The target is a probable inosine/xanthosine triphosphatase from Thermoprotei, possibly just one domain of it. The site in question combines loops with parts of helices and strands, and the binder was a 78-residue minibinder.

Target sequence: MFVAIGSTNKAKVEAVKEALKIIGLNADVISVNVESGVSSQPFCHETFVGAKNRAYNALNATNADIGIGIEGGICYYENKYLAFAVVYAANKEGLENFSFSMAFSLPYSMVKHILEGRELGEATDLIFSTKDSKQHEGAIGYLTKVITRKELYIQPVIAALYPFYNKIE

Starting binder: MSLAERVLELGGRLVEAAERGDTDAFARTSRQLMQAVRDSGTTDKRIHIRARMIRQSAGDNPEAERLISETAEIAAEQ

Structure prediction before any mutation:
Amino acid sequence: MFVAIGSTNKAKVEAVKEALKIIGLNADVISVNVESGVSSQPFCHETFVGAKNRAYNALNATNADIGIGIEGGICYYENKYLAFAVVYAANKEGLENFSFSMAFSLPYSMVKHILEGRELGEATDLIFSTKDSKQHEGAIGYLTKVITRKELYIQPVIAALYPFYNKIE
Amino acid sequence: MSLAERVLELGGRLVEAAERGDTDAFARTSRQLMQAVRDSGTTDKRIHIRARMIRQSAGDNPEAERLISETAEIAAEQ
Repeated sequence: MFVAIGSTNKAKVEAVKEALKIIGLNADVISVNVESGVSSQPFCHETFVGAKNRAYNALNATNADIGIGIEGGICYYENKYLAFAVVYAANKEGLENFSFSMAFSLPYSMVKHILEGRELGEATDLIFSTKDSKQHEGAIGYLTKVITRKELYIQPVIAALYPFYNKIE
Repeated sequence: MSLAERVLELGGRLVEAAERGDTDAFARTSRQLMQAVRDSGTTDKRIHIRARMIRQSAGDNPEAERLISETAEIAAEQ
């Protein structure tokens, strides 16, 4: 079985591999860079659209049995800007599902950079004086000091995939 | 009408539509806001990002009102 993820981001690819291991699904993972069709800093529903597009673009660009998209975004809820990700999964037979990561609040210093036109990864790099944080720890890792970006994605990948290995009518 | 004036008008209509739960009016006004930003020709990221956030954030939120005001202020500087 082949599972394609519509990203080359290391944390996302490794999270898919770990999720498949936890599920006990014997699959080879194909990493492919695909278009999201949305802004590089999605807001709210744009995040869902991006994840769905990546899943289908990965599925269609490969001979994979399942395509997966993971898209990070932010949204305003209850006087806070929350960062989160959407995970979307689809096969060629019309089965599809999605899930959300945990959402976590951003300090206003990060939000200020985003409102000035920076992506969340760029805002993280500036606040923590680092480079390429979106390929490594991400905002969650630098803010919590204990939750890795890979860990952020494992549970929502499992939750998105359950209809493909646990069929319930 | 200037972009600043369009943003204030359309932003106010978005807030009102959201407060009364009028999803059709919200959807129409959201498209009009994004079209007004495109038609202005502005490349200012501060305007584009705020307009997108207003569209996504629903209108009885004090933050949406602040974003509307900020967008109009930035547009007036153009």

The site includes the target's Phe43 and Cys44 in a loop, Tyr76 and Tyr81 in strands, and Glu46, Leu115 and Glu116 in helices. All structures and outcomes here were computed, not measured, so read each binding effect as a prediction. Each design was made from the best one so far, called the parent.

## Design 1: K45R

Of the parent and its K45R variant, the parent was the better predicted binder. The mutation kept the positive charge in binder helix 3 but enlarged the group carrying it. Neither protein could be placed reliably on the target, so contacts did not explain the loss.

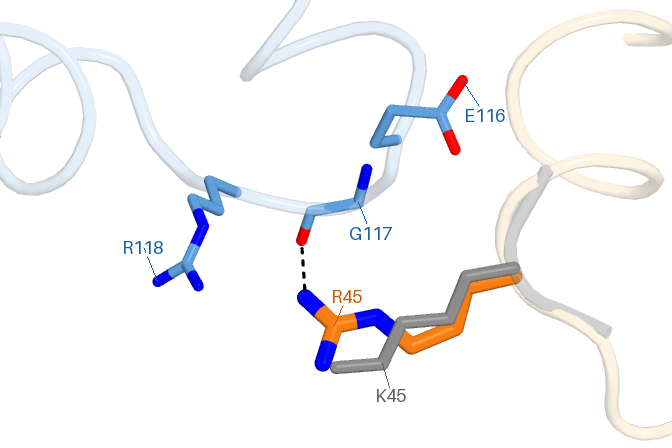
K45R with target Glu116, Gly117 and Arg118, showing the old side chain in gray, the new in orange and the target's residues in blue. Only one of the repeated predictions is pictured each time, with dashes for its possible hydrogen bonds; the text counts only contacts that most of the models share.

## Design 2: I49Q

With I49Q, the binder was predicted to bind about as strongly as the parent. In this model the helix 3 glutamine hydrogen-bonded to the backbone of target Ile114 and rested against Gly117. Those contacts brought no clear advantage, and Ile49 stayed.

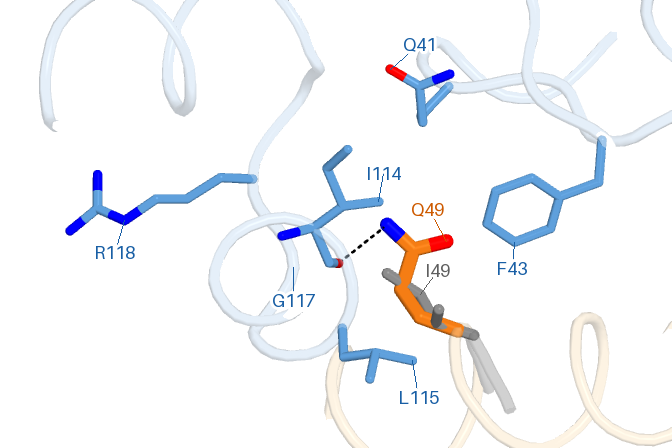
I49Q with target Phe43, Ile114, Leu115 and Gly117.

## Design 3: R50S

For this binder, R50S hindered predicted binding. A long, positive side chain on helix 3 became a short, neutral one, but without a dependable binding position for either protein, no particular contact could be blamed.

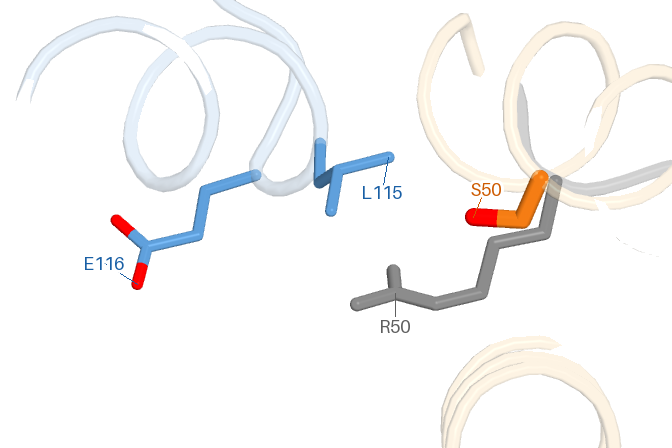
R50S with target Leu115 and Glu116.

## Design 4: I49F

Taken alone, I49F was expected to bind less tightly than the parent. The aromatic ring may have been too bulky here, although the placement of both binders was too uncertain to tell.

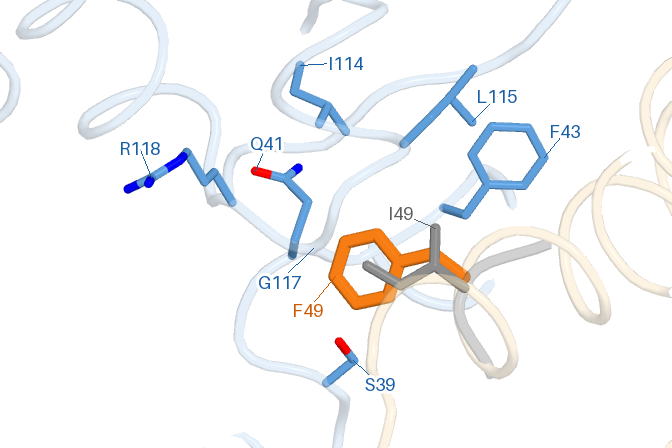
I49F with target Gln41, Phe43, Leu115 and Gly117.

## Design 5: Q56Y

The Q56Y variant was a stronger predicted binder than the parent and replaced it. The binder now had a defined position, with Tyr56 on helix 3 lying against target Phe43 and Cys44. The ring plausibly offered this nonpolar pair a better surface than glutamine had.

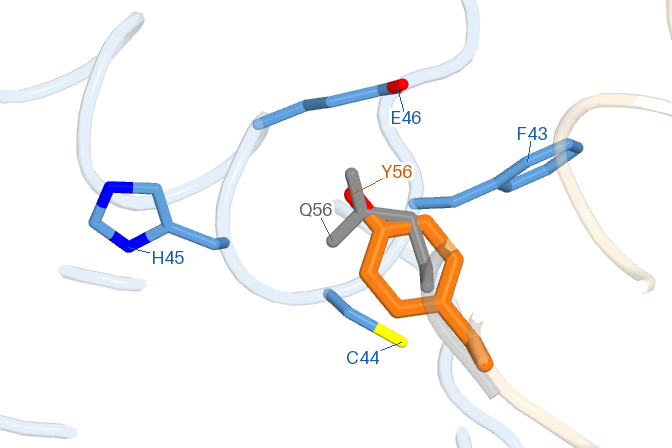
Q56Y with target Phe43, Cys44, His45 and Glu46.

## Design 6: R50Y

Between R50Y and the parent, the prediction favored the parent by far. Binder Arg50 had touched target Leu115, hydrogen-bonded to its backbone and formed a salt bridge with Glu116. Tyrosine cannot supply that charge pairing, which may be why the variant had no settled placement.

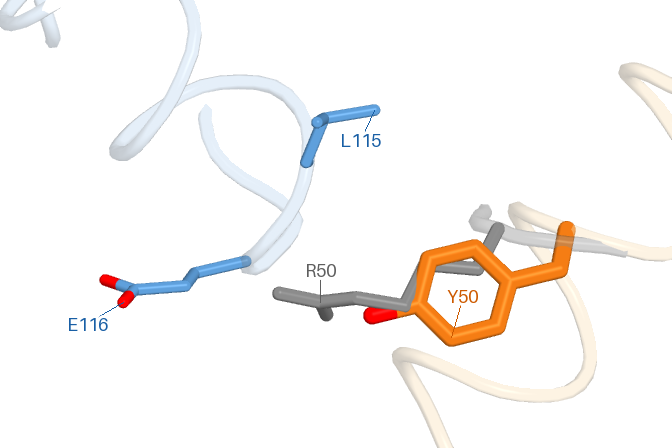
R50Y with target Leu115 and Glu116.

## Design 7: I49E

With I49E, modeled binding was far weaker than the parent's. Binder Ile49 had sat against target Phe43, Leu115 and Gly117, whereas the variant could not be positioned reliably. Burying a carboxylate in this largely nonpolar patch was probably costly.

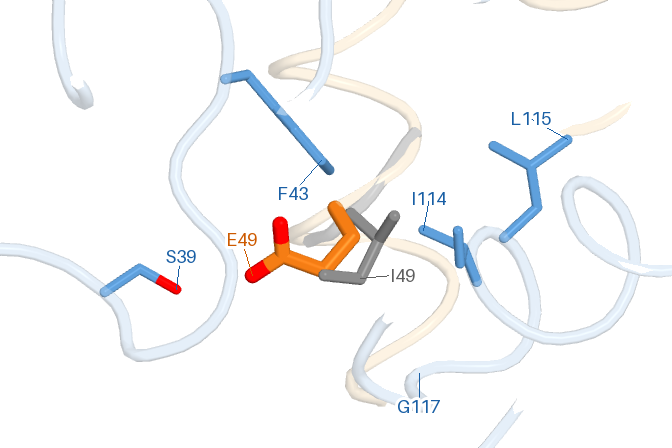
The I49E variant laid onto the parent's pose, with target Phe43, Leu115 and Gly117.

## Design 8: I49A

I49A helped predicted binding and was carried forward. Where isoleucine had reached target Phe43, Leu115 and Gly117, alanine touched only Leu115. Fewer contacts did not mean a poorer fit: the small side chain may have let helix 3 seat more comfortably.

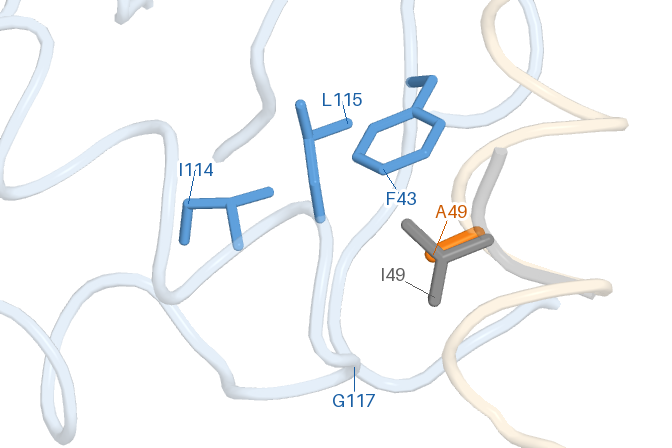
I49A with target Phe43, Ile114, Leu115 and Gly117.

## Design 9: R52P, M53L, E63D, R66K

Taken together, R52P, M53L, E63D and R66K were expected to loosen binding greatly, and the variant had no dependable placement. In the parent's helix 3, Arg52 hydrogen-bonded to target Ser39 and the Gln41 backbone, leaned on Phe43 and formed a salt bridge with Glu46, while Met53 contacted target Phe43 and Tyr81.

On binder helix 4, Glu63 lay against target Tyr76 and Tyr81, hydrogen-bonding to the latter, and Arg66 hydrogen-bonded to target Tyr108. Proline was a natural suspect, since it removes arginine's interactions and disrupts helices, but no mutation was tested separately.

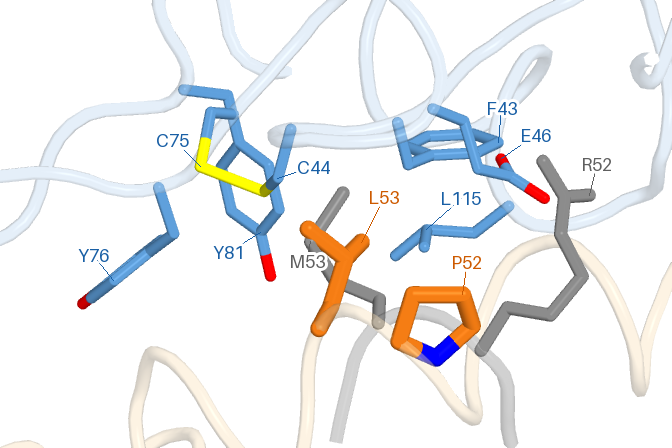
M53L and R52P with target Phe43, Glu46, Tyr81 and Leu115.

## Design 10: A49K

The A49K variant was a far weaker predicted binder than the parent. Alanine's compact contact with target Leu115 gave way to an uncertain binding position. Both charges had now fared badly here, suggesting that long, charged side chains fit poorly whatever their sign.

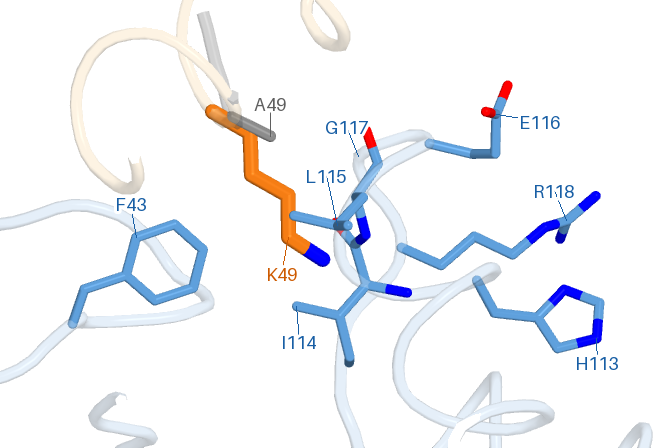
The A49K variant laid onto the parent's pose, with target Phe43, Leu115 and Gly117.

## Design 11: K45T, R46N, Y56I, R66H

Of the parent and the variant carrying K45T, R46N, Y56I and R66H, the parent was much the better predicted binder. Its Lys45 only grazed target residues 115 to 117, but its Arg46, Tyr56 and Arg66 engaged target Glu116, the Phe43/Cys44 pair and Tyr108, respectively. The variant lacked a reliable placement, and the loss could not be pinned on one mutation.

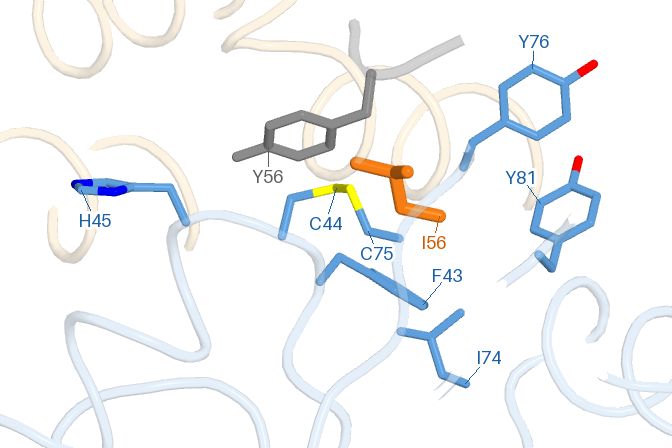
Y56I with target Phe43, Cys44, Tyr76 and Tyr81.

## Design 12: N61E

With N61E, the binder was predicted to bind more strongly, and it became the parent. Asn61 on helix 4 had touched and hydrogen-bonded to target Tyr76, while Glu61 made no consistent target contact. The contacts did not explain this gain.

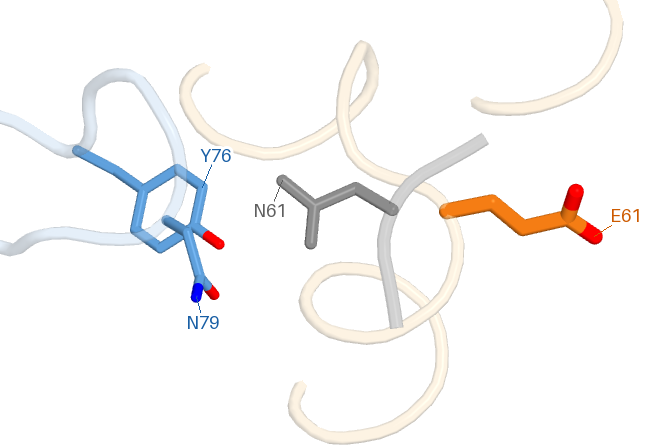
N61E with target Tyr76 and Asn79.

## Design 13: T43D, Y56E, G59D, A64L

For this binder, combining T43D, Y56E, G59D and A64L severely hindered predicted binding and left its placement uncertain. Of the four binder residues, only Tyr56 had steadily touched the target, at Phe43 and Cys44. Even so, the changes at loop positions 43 and 59 or helix 4 position 64 could have mattered through shape or charge.

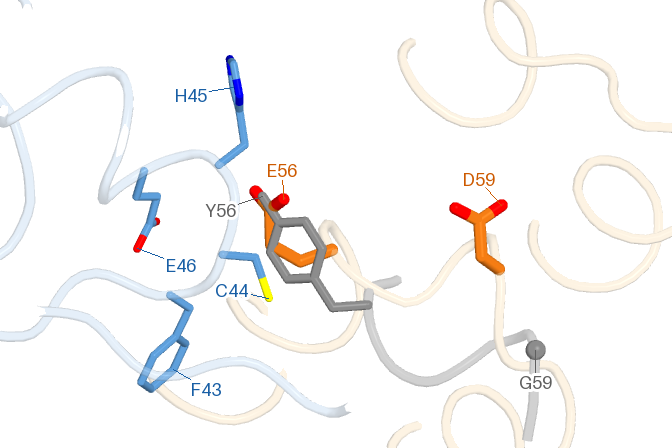
Y56E and G59D with target Phe43, Cys44, His45 and Glu46.

## Design 14: L8R, E19R, Y56E, S57V

As a set, L8R, E19R, Y56E and S57V were expected to tighten binding, and all four were kept. Positions 8 and 19 on binder helix 1 had no lasting target contact before or after. Binder Glu56 retained the contact with target Cys44 but lost Phe43. On helix 3, Val57 reached target Tyr81 as well as Tyr76, which serine had already touched, and Met53 gained target Leu115.

Better nonpolar packing by valine was plausible, though not isolated. The result also showed that Y56E, shared with the previous design, could be tolerated.

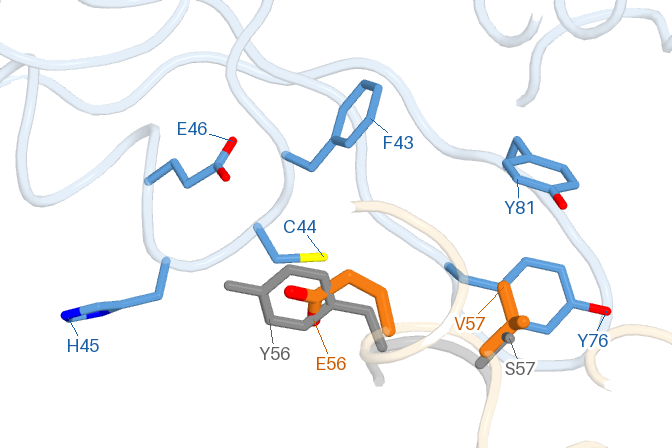
Y56E and S57V with target Phe43, Cys44, Tyr76 and Tyr81.

## Design 15: A49R

The A49R variant was a weaker predicted binder than the parent. In place of alanine's contact with target Leu115, arginine lay against Gln41, Phe43 and Gly117 and hydrogen-bonded to the backbones of Ile114, Gly117 and Arg118. Binder Lys45 also gained target Gly117, but binder Met53 and Leu67 both lost Leu115. The new contacts apparently did not repay the lost hydrophobic packing.

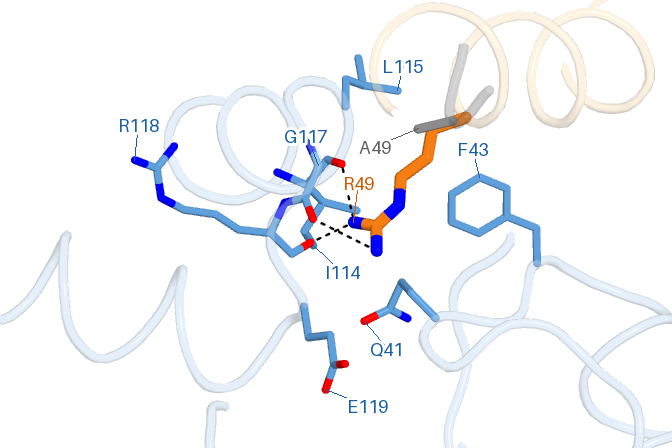
A49R with target Gln41, Phe43, Ile114, Leu115, Gly117 and Arg118.

## Design 16: M53Y

Between M53Y and the parent, the parent was by far the better modeled binder. Tyrosine touched target Phe43, Tyr81 and Leu115, just as methionine had. Binder Arg66 gained packing against target Tyr108, while binder Ala49 lost Leu115. The rigid, hydroxyl-bearing ring perhaps fit poorly where flexible methionine could adapt.

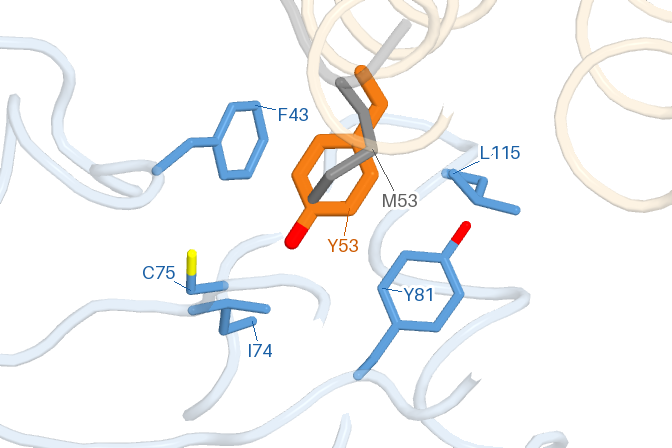
M53Y with target Phe43, Tyr81 and Leu115.

## Design 17: E56D

With E56D, the binder was predicted to bind more weakly than the parent. Both acids touched target Cys44, so the contacts left the difference unexplained. Aspartate's shorter reach and lower helix propensity were possible causes.

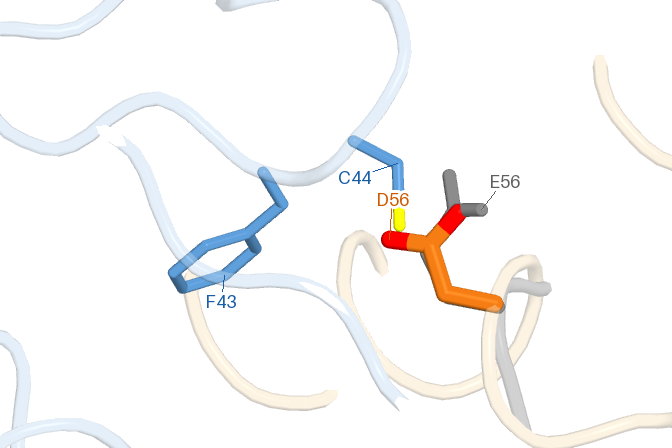
E56D with target Phe43 and Cys44.

## Design 18: E56Y

For this binder, E56Y was roughly neutral for predicted binding, so Glu56 stayed. Tyrosine regained target Phe43 alongside Cys44, but the ring that had improved on glutamine earlier had no clear edge over glutamate in this background.

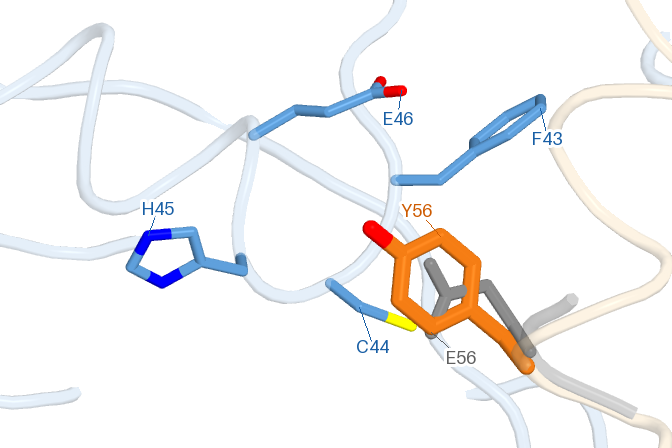
E56Y with target Phe43, Cys44, His45 and Glu46.

## The best design and what the target wants

Design 14 was the best overall, differing from the start by L8R, E19R, I49A, Q56E, S57V and N61E. It was predicted to bind far better than the starting binder, with a confidently modeled interface.

Final binder: MSLAERVRELGGRLVEAARRGDTDAFARTSRQLMQAVRDSGTTDKRIHARARMIREVAGDEPEAERLISETAEIAAEQ

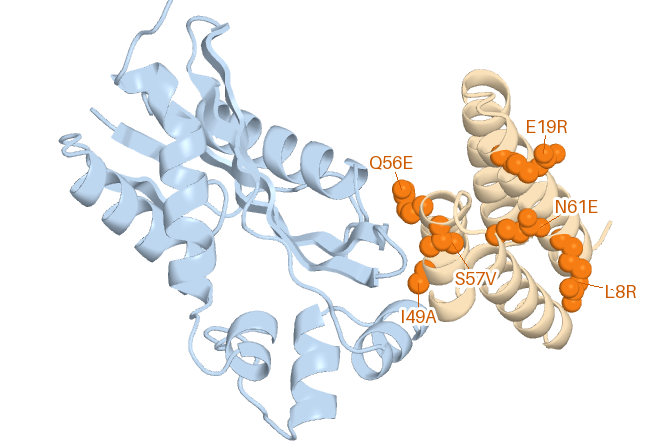
The whole final complex, with the target pale blue, the binder pale orange and side chains that differ from the start as orange spheres.

The predictions favored an interface carried by binder helix 3, with a nonpolar center: small Ala49 against target Leu115, flexible Met53 among target Phe43, Tyr81 and Leu115, and Val57 against target Tyr76 and Tyr81. Arginines flanked it, with binder Arg50 and Arg52 forming salt bridges to target Glu116 and Glu46 as well as backbone hydrogen bonds, and binder Arg46 resting on Glu116. Beyond that helix, binder Asp60 and Glu63 hydrogen-bonded to target Tyr76 and Tyr81, and binder Leu67 added packing on Leu115.

At binder position 56, the predictions accepted glutamate or tyrosine beside target Cys44, and at 61 they preferred glutamate to asparagine. They argued against phenylalanine or charged residues at 49, replacing Arg50, tyrosine at 53 and aspartate at 56, and against adding contacts at the expense of packing around target Leu115.